Biochemist: The target is a PilZ domain-containing protein from Terrihabitans.

Target sequence: MDPADNKRRSPRMRTMKGASVILPGSASAFSCVMRNLSEHGALVELPSTIGIPGAVILQTQDGTLNRHCRVVWRTEVRLGLEFTD

Starting minibinder: MPSIREIKRRLARLLEEELRRRGFSPSFVRKIIREFESFSDELIEMILDSAREGDEDSVTFFLFINFIRVSGDRRRIPRAVRIAVRIAKAVVSQ

Predicted starting complex, target first:
């Protein structure tokens, strides 16, 4: 085992984790990749941001994140999410 | 070779100058610059690395998610962030 290997990454900043954007009060969930994480929000990438409302829940597949979010900016395939909880 | 702290100071100066030139109010500019100056060295490194990689959406995210905490009137933040993104890209190209 390389003893220095686990010190090179910061889980707060850059990530490529699988996640889901969940629409509150709905059975709808959209697969996404979480590209960046900070203490205040996350950047996610989806095939399309069409139909994603201004309030969503972001859950990572590994169970490390489950946050209520407001969409504060979007592109065709990216959402900037502010944590609200 | 300039340090991360020297690059951060240069970015802050350039951002303040351009926001003022573009007509943002002095109080808004002061709040944005104060927030930028509070960024950790790690955050600045991530912004610069993202800009060097051409990953404009990550640069936008790191700036936006921190700058929206500055003011209750969030309508000015998108334009301020676009200016900051352009400046970050210009600095890493030098």
């Amino acid at each position: 085992m390389d003893p220095a290997d686990n010190k090179r990454r910061s889980p707060r900043m850059r990530t490529m984790k699988g996640a889901s954007v969940i629409l509150p009060g709905s059975a709808s969930a959209f697969s996404c990749v979480m590209r960046n994480l900070s203490e205040h929000g996350a950047l996610v990438e989806l095939p399309s941001t069409i139909g994603i409302p201004g309030a969503v829940i972001l859950q990572t597949q590994d169970g490390t994140l489950n946050r209520h979010c407001r969409v504060v900016w979007r592109t065709e395939v990216r959402l900037g999410l502010e944590f609200t909880d | 070779m300039p340090s991360i702290r020297e690059i951060k100071r240069r970015l802050a100066r350039l951002l303040e100058e351009e926001l003022r030139r573009r007509g943002f109010s002095p109080s808004f500019v002061r709040k944005i610059i104060r927030e930028f100056e509070s960024f950790s060295d790690e955050l600045i490194e991530m912004i610069l690395d993202s800009a060097r990689e051409g990953d404009e959406d990550s640069v936008t995210f790191f700036l936006f998610i921190n700058f929206i905490r500055v003011s209750g009137d969030r309508r000015r933040i998108p334009r301020a962030v676009r200016i900051a993104v352009r400046i970050a890209k210009a600095v890493v190209s030098q």

All structures and binding effects discussed here are computed, not measured.

The first trial puts M46Q and N66D into the binder. Is that a gain or a loss for binding?

Structural biologist: Seemingly a large loss. Binder M46, in helix 3, lies against target M13 and R14, while N66, in helix 4, grazes target H40. The variant has no reliable placement, so neither mutation can be singled out. The starting sequence remains the working design.

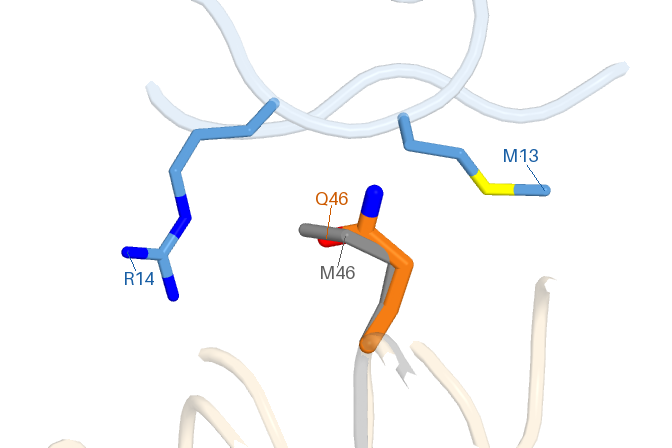
M46Q on the earlier design's pose near target M13 and R14, with the old side chain gray, the new one orange and target residues blue. In every panel, a dashed line is a polar contact in that particular model; the description keeps to bonds found in a majority of the models.

Biochemist: Do F61Y and F64E weaken the interaction?

Structural biologist: Yes, predicted binding falls sharply. Both sit in binder helix 4: F61 nestles against target N36, S38, G41, A42 and L43, and F64 covers target V72 and W73. A hydroxyl and a charge may be costly to bury there, though the variant's position is too uncertain to tell.

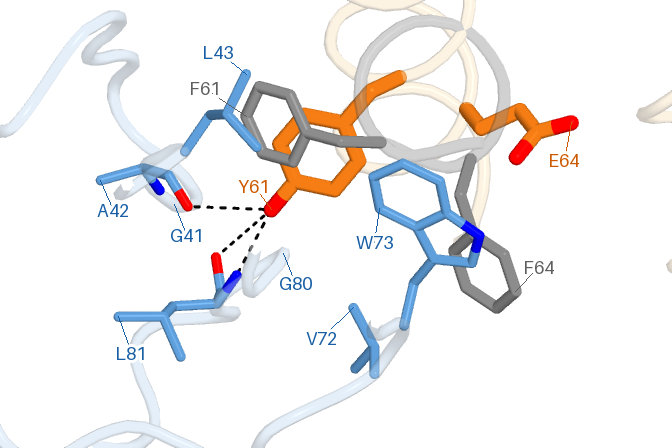
F61Y and F64E with target G41, A42, L43, V72 and W73.

Biochemist: True or false: F61S with R69T strengthens binding.

Structural biologist: False; modelled binding gets much weaker, with no convincing arrangement. Binder R69, also in helix 4, rests on target H40 and hydrogen-bonds to it. Threonine may not reach that far, and serine would leave most of the F61 ring's space empty.

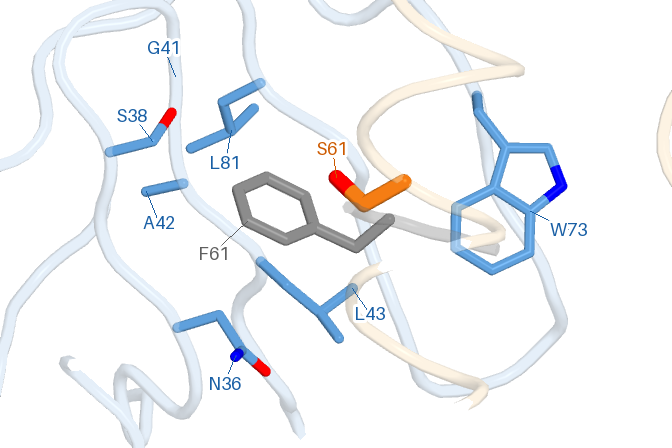
F61S with target N36, S38, G41, A42 and L43.

Biochemist: Should E42L with F61L keep, gain or lose binding?

Structural biologist: Likely to lose a great deal. Binder E42, in helix 3, leans on target M13. Leucine keeps position 61 hydrophobic, yet no dependable complex emerges. The flat ring may matter, although removing the acid at 42 could also contribute.

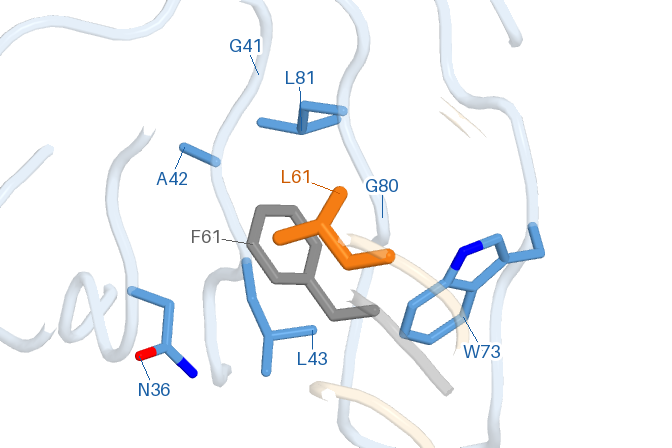
F61L with target N36, G41, A42 and L43.

Biochemist: Is binding lost with E53L and R74P?

Structural biologist: Yes, it is predicted to decline. Binder E53, in helix 3, forms a salt bridge with target R14, whereas leucine only brushes target S10. Binder R74, in helix 5, pairs with target E82, albeit near the like-charged target R70; proline makes no lasting contact. The binder shifts, and its M46 and S50 also let go of target R14. The lost charge pairs are a plausible cause.

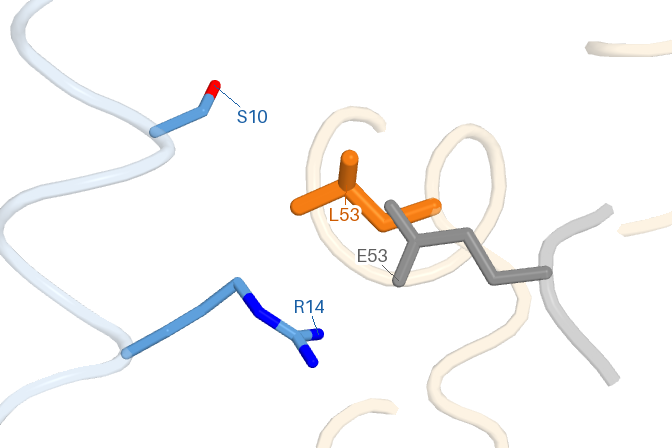
E53L with target S10 and R14.

Biochemist: Are S58Y and F64M together a gain or a loss?

Structural biologist: Seemingly a loss. Binder S58, in helix 4, hydrogen-bonds to target N36; tyrosine instead lies against target R14, R35 and L43. Methionine at 64 still meets target V72 and W73, but binder E42, M46 and I68 lose contacts with target M13, R14 and V72, respectively. The bulky tyrosine may disturb the fit.

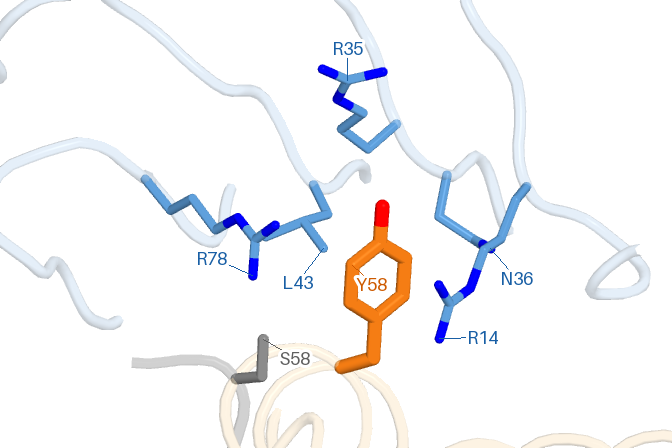
S58Y with target R14, R35, N36 and L43.

Biochemist: Do F61I and I68N weaken the interaction?

Structural biologist: Yes, severely in the prediction, which leaves the binder's placement unresolved. Binder I68, in helix 4, sits against target V72 and E82. Asparagine would make that contact polar, while branched isoleucine probably substitutes poorly for the ring at 61.

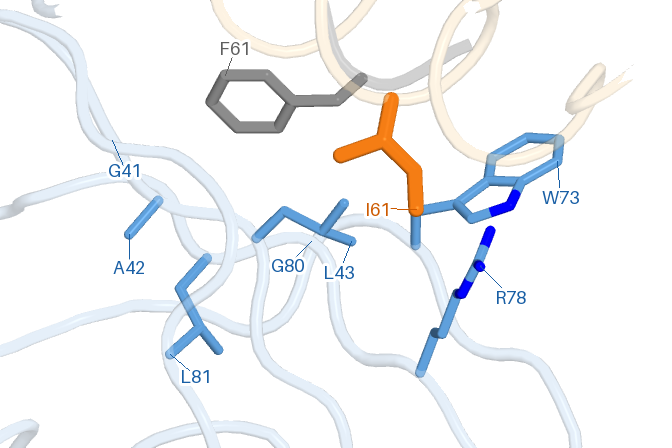
F61I with target G41, A42, L43 and W73.

Biochemist: True or false: M46D with D55E strengthens binding.

Structural biologist: True, predicted binding improves, and both mutations enter the working design. Aspartate at 46 gives up methionine's contacts with target M13 and R14 and just skims target R9. In the binder loop before helix 4, E55 keeps the salt bridge that D55 makes with target R35. Binder E53 now pairs with target R12, though binder S50 loses its hydrogen bond to target R14 and binder E42 leaves target M13. Extra negative charge probably suits this arginine-rich region, but the credit cannot be divided.

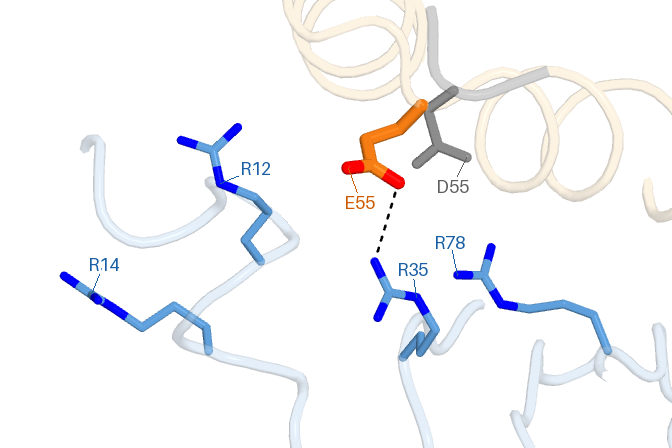
D55E with target R12, R14, R35 and R78.

Biochemist: Is the variant with F64Q and I65D expected to keep, gain or lose binding?

Structural biologist: Likely to lose it, by a wide margin, and no trustworthy pose appears. Binder I65, in helix 4, contacts target H40, G41 and E82. Aspartate there could repel that glutamate, while glutamine at 64 would offer target V72 and W73 a less hydrophobic partner.

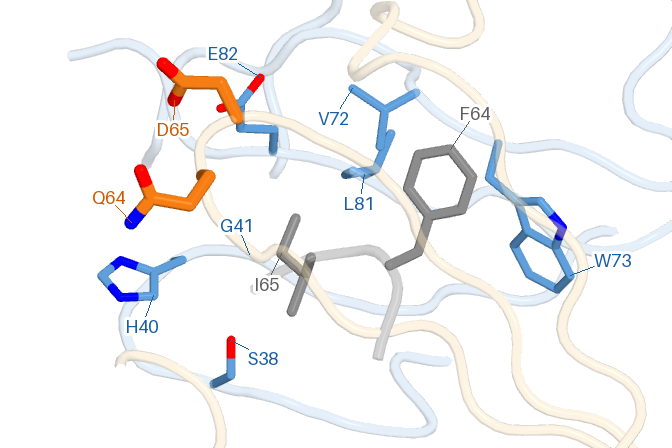
F64Q and I65D on the earlier design's pose, with target H40, G41, V72, W73 and E82.

Biochemist: Is binding lost with E53M and F61M?

Structural biologist: Yes, computed binding drops steeply, with no clear docking position. Methionine cannot reproduce binder E53's salt bridge to target R12, and at 61 its flexible chain may fill the ring's space poorly.

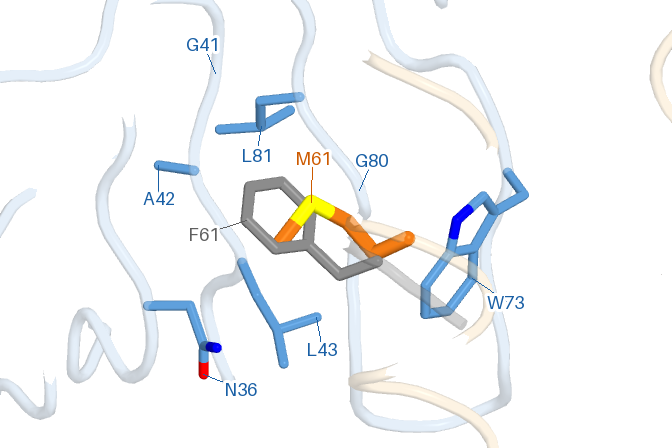
F61M with target N36, G41, A42 and L43.

Biochemist: What about E55D with F62I, gain or loss?

Structural biologist: Seemingly a loss. Binder D55 bridges to target R78 as well as R35. In helix 4, binder F62 touches target N36, whereas isoleucine meets target M13. The binder shifts and picks up contacts with target S10 and R12, but its E53 loses target R12, its E42 loses target R9 and its F61 loses target S38. An extra salt bridge at one position apparently does not offset the rearrangement.

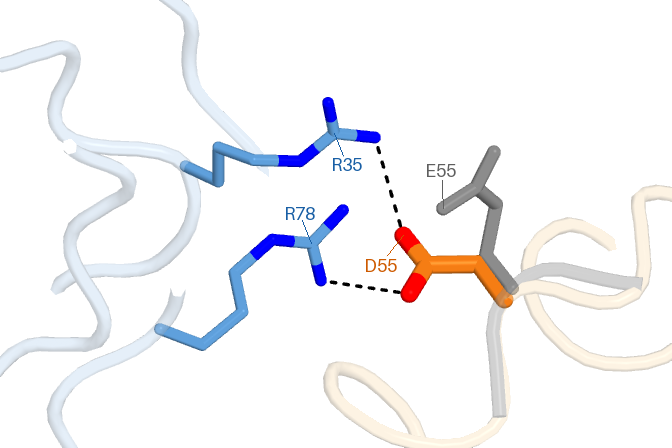
E55D with target R35 and R78, the old binder laid onto the new pose.

Biochemist: Do F64K and I68V weaken the interaction?

Structural biologist: Yes, the predicted weakening is large, and the binder's location is uncertain. Lysine would bring a charge to the hydrophobic patch at target V72 and W73, while valine shortens binder I68's reach toward that same V72.

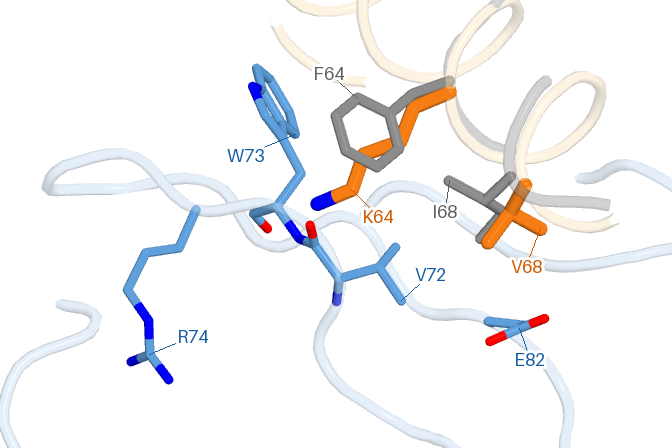
F64K and I68V on the earlier design's pose, with target V72, W73 and E82.

Biochemist: True or false: D57Q with F61A strengthens binding.

Structural biologist: False; it is expected to be far weaker, and no credible complex forms. Binder D57, in helix 4, lies against target W73 and R78 and forms a salt bridge with the arginine. Glutamine removes that charge and alanine removes the ring at 61; either could be costly.

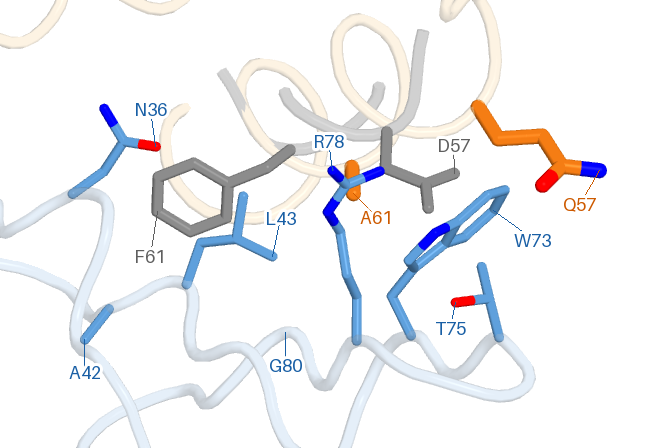
D57Q and F61A with target A42, L43, W73 and R78.

Biochemist: Do you expect E53R with F61Q to keep, gain or lose binding?

Structural biologist: Likely to lose heavily. In a shifted pose, binder Q61 hydrogen-bonds to target W73 and the backbone of target A42 and L81. But binder R53 trades the salt bridge to target R12 for a like-charge encounter with target R14, and binder E55 loses target R35. The new hydrogen bonds seem poor compensation for the missing ring and charge pairs.

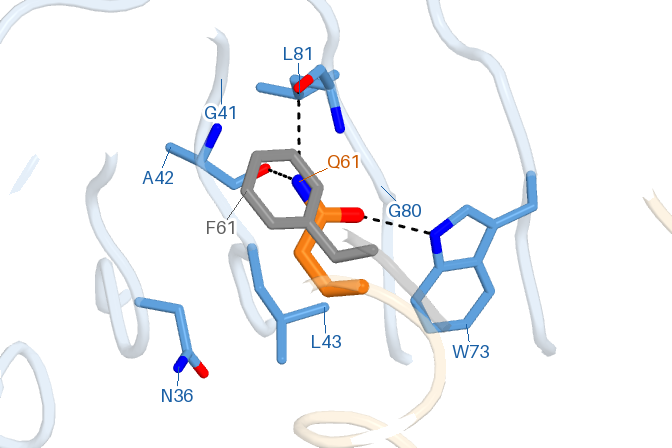
F61Q with target A42, L43, W73 and L81.

Biochemist: Is binding lost with S58L and F64W?

Structural biologist: Yes, it declines greatly in the model, with no settled pose. Leucine cannot make binder S58's hydrogen bond to target N36, and tryptophan may be too large against target V72 and W73. Both tested replacements at 58 are bulkier and accompany losses, but each comes with a change at 64.

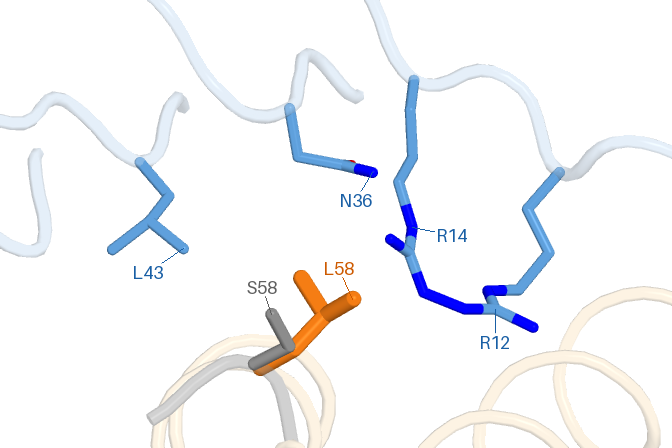
S58L with target R12, R14, N36 and L43.

Biochemist: Is E42D with S50E a gain or a loss?

Structural biologist: Seemingly a gain, and both join the working design. Binder E42 has a salt bridge to target R9; the shorter aspartate stays against R9 but hydrogen-bonds to its backbone and to the backbone and side chain of target S10. Binder S50, in helix 3, has no persistent contact by now, whereas glutamate forms a salt bridge with target R14 and a hydrogen bond with target N36. Binder F62 also reaches target S38. The acids seem well matched to these partners, though their separate effects are unknown.

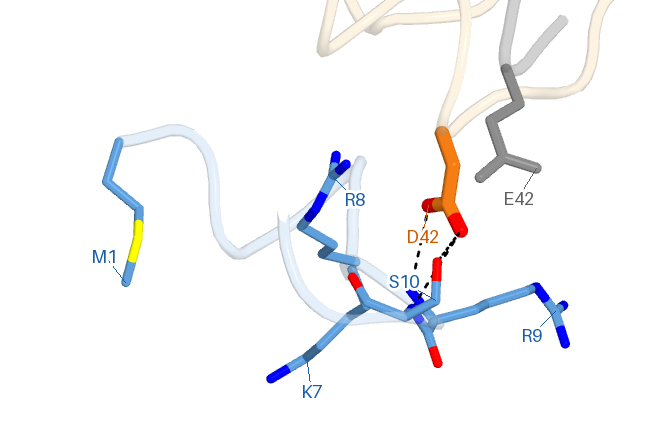
E42D with target R8, R9 and S10.

Biochemist: Do E35R and F64V weaken the interaction?

Structural biologist: No, predicted binding is essentially unaffected, and the working design stays as it is. Binder position 35, in helix 2, goes from no regular contact to grazing target H40. Valine at 64 only lightly meets target V72 and W73. Binder R69 gains a salt bridge to target E82, while binder E53, F62 and I68 lose contacts with target R12, S38 and E82, respectively. The contacts do not readily explain the tie, but a ring at 64 appears dispensable in this combination.

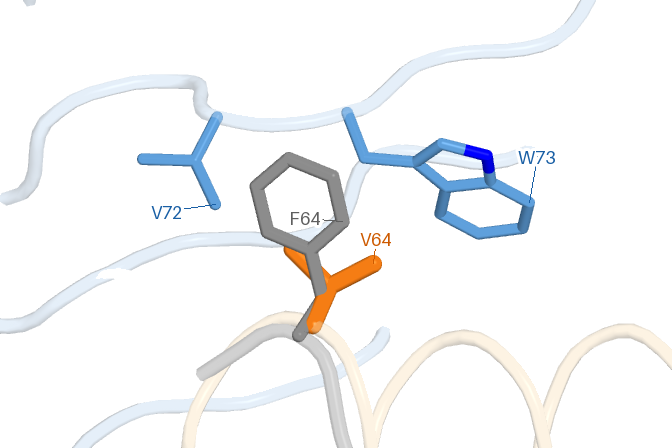
F64V with target V72 and W73.

Biochemist: True or false: I65W with N66L strengthens binding.

Structural biologist: False; computed binding is much weaker, with no well-defined placement. Tryptophan may crowd binder I65's space beside target H40, G41 and E82, while leucine replaces a polar residue that merely skims that histidine.

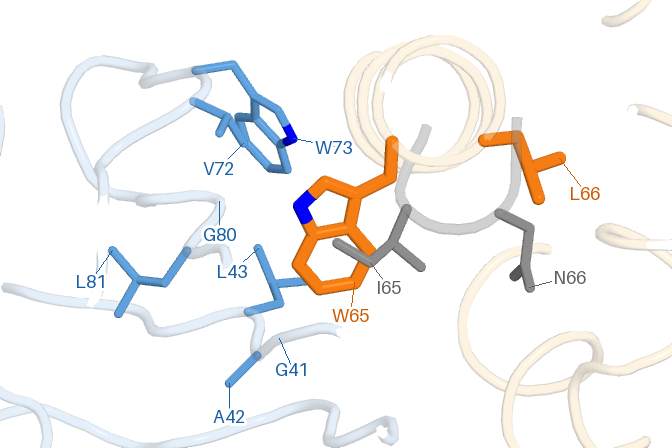
I65W and N66L with target G41, A42, L43, V72 and W73.

Biochemist: Should D57R with I68R keep, gain or lose binding?

Structural biologist: Likely a large loss, without a dependable pose. Arginine at 57 would turn the attraction to target R78 into repulsion, and at 68 it would replace a compact hydrophobic contact with target V72. Neither is carried forward.

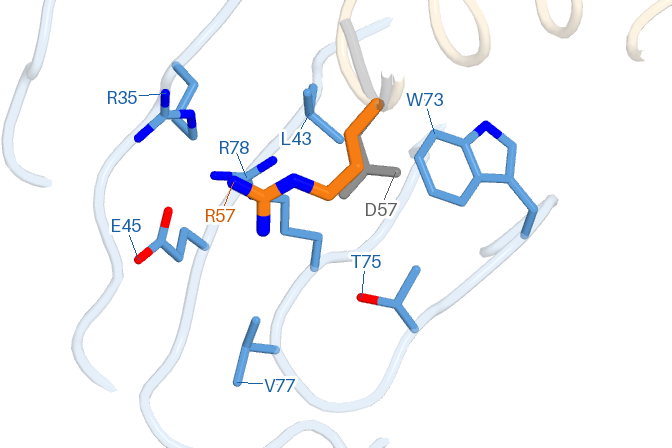
D57R on the earlier design's pose, with target R35, W73 and R78.

Biochemist: Which design comes out best overall?

Structural biologist: The one carrying E42D, M46D, S50E and D55E. It is predicted to bind far better than the starting design, with a confidently modelled interface.

Final sequence: MPSIREIKRRLARLLEEELRRRGFSPSFVRKIIREFESFSDDLIEDILDEAREGEEDSVTFFLFINFIRVSGDRRRIPRAVRIAVRIAKAVVSQ

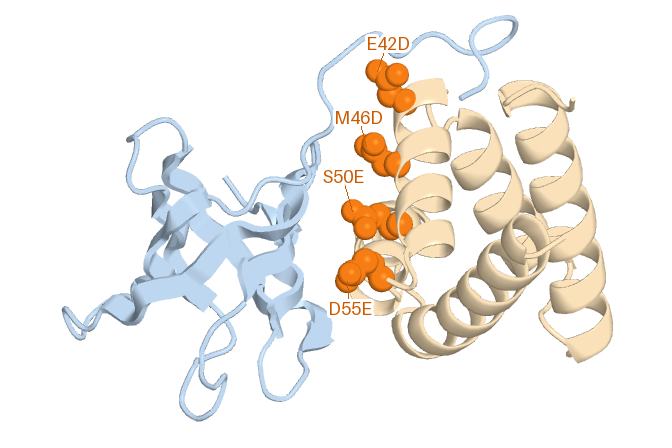
The final complex, with the target pale blue, the binder pale orange and side chains that differ from the start as orange spheres.

Biochemist: What does this target want from a binder?

Structural biologist: The predictions favor a hydrophobic face on helix 4 beside an acidic stretch. Binder F61 fits against target N36, S38 and G41 through L43, and every variant replacing it fares far worse, although always with a second mutation. Binder F64 and I68 cover the patch at target V72 and W73, and I65 lies by target H40 and G41. Position 64 seems to tolerate a smaller hydrophobic side chain. Nearby, binder S58 and R69 hydrogen-bond to target N36 and H40, respectively.

The binder's acids meet the target's arginines: D46 pairs with R8, D49 with R12, E50 with R14, E53 with R12 and R14, E55 with R14 and R35, and D57 with R78. Binder D42 adds hydrogen bonds to target R9 and S10.

The predictions argue against replacing F61, putting polar or charged side chains at binder positions 64, 65 and 68, adding bulk at 58 or 65, and neutralizing or reversing the acids at 53 and 57.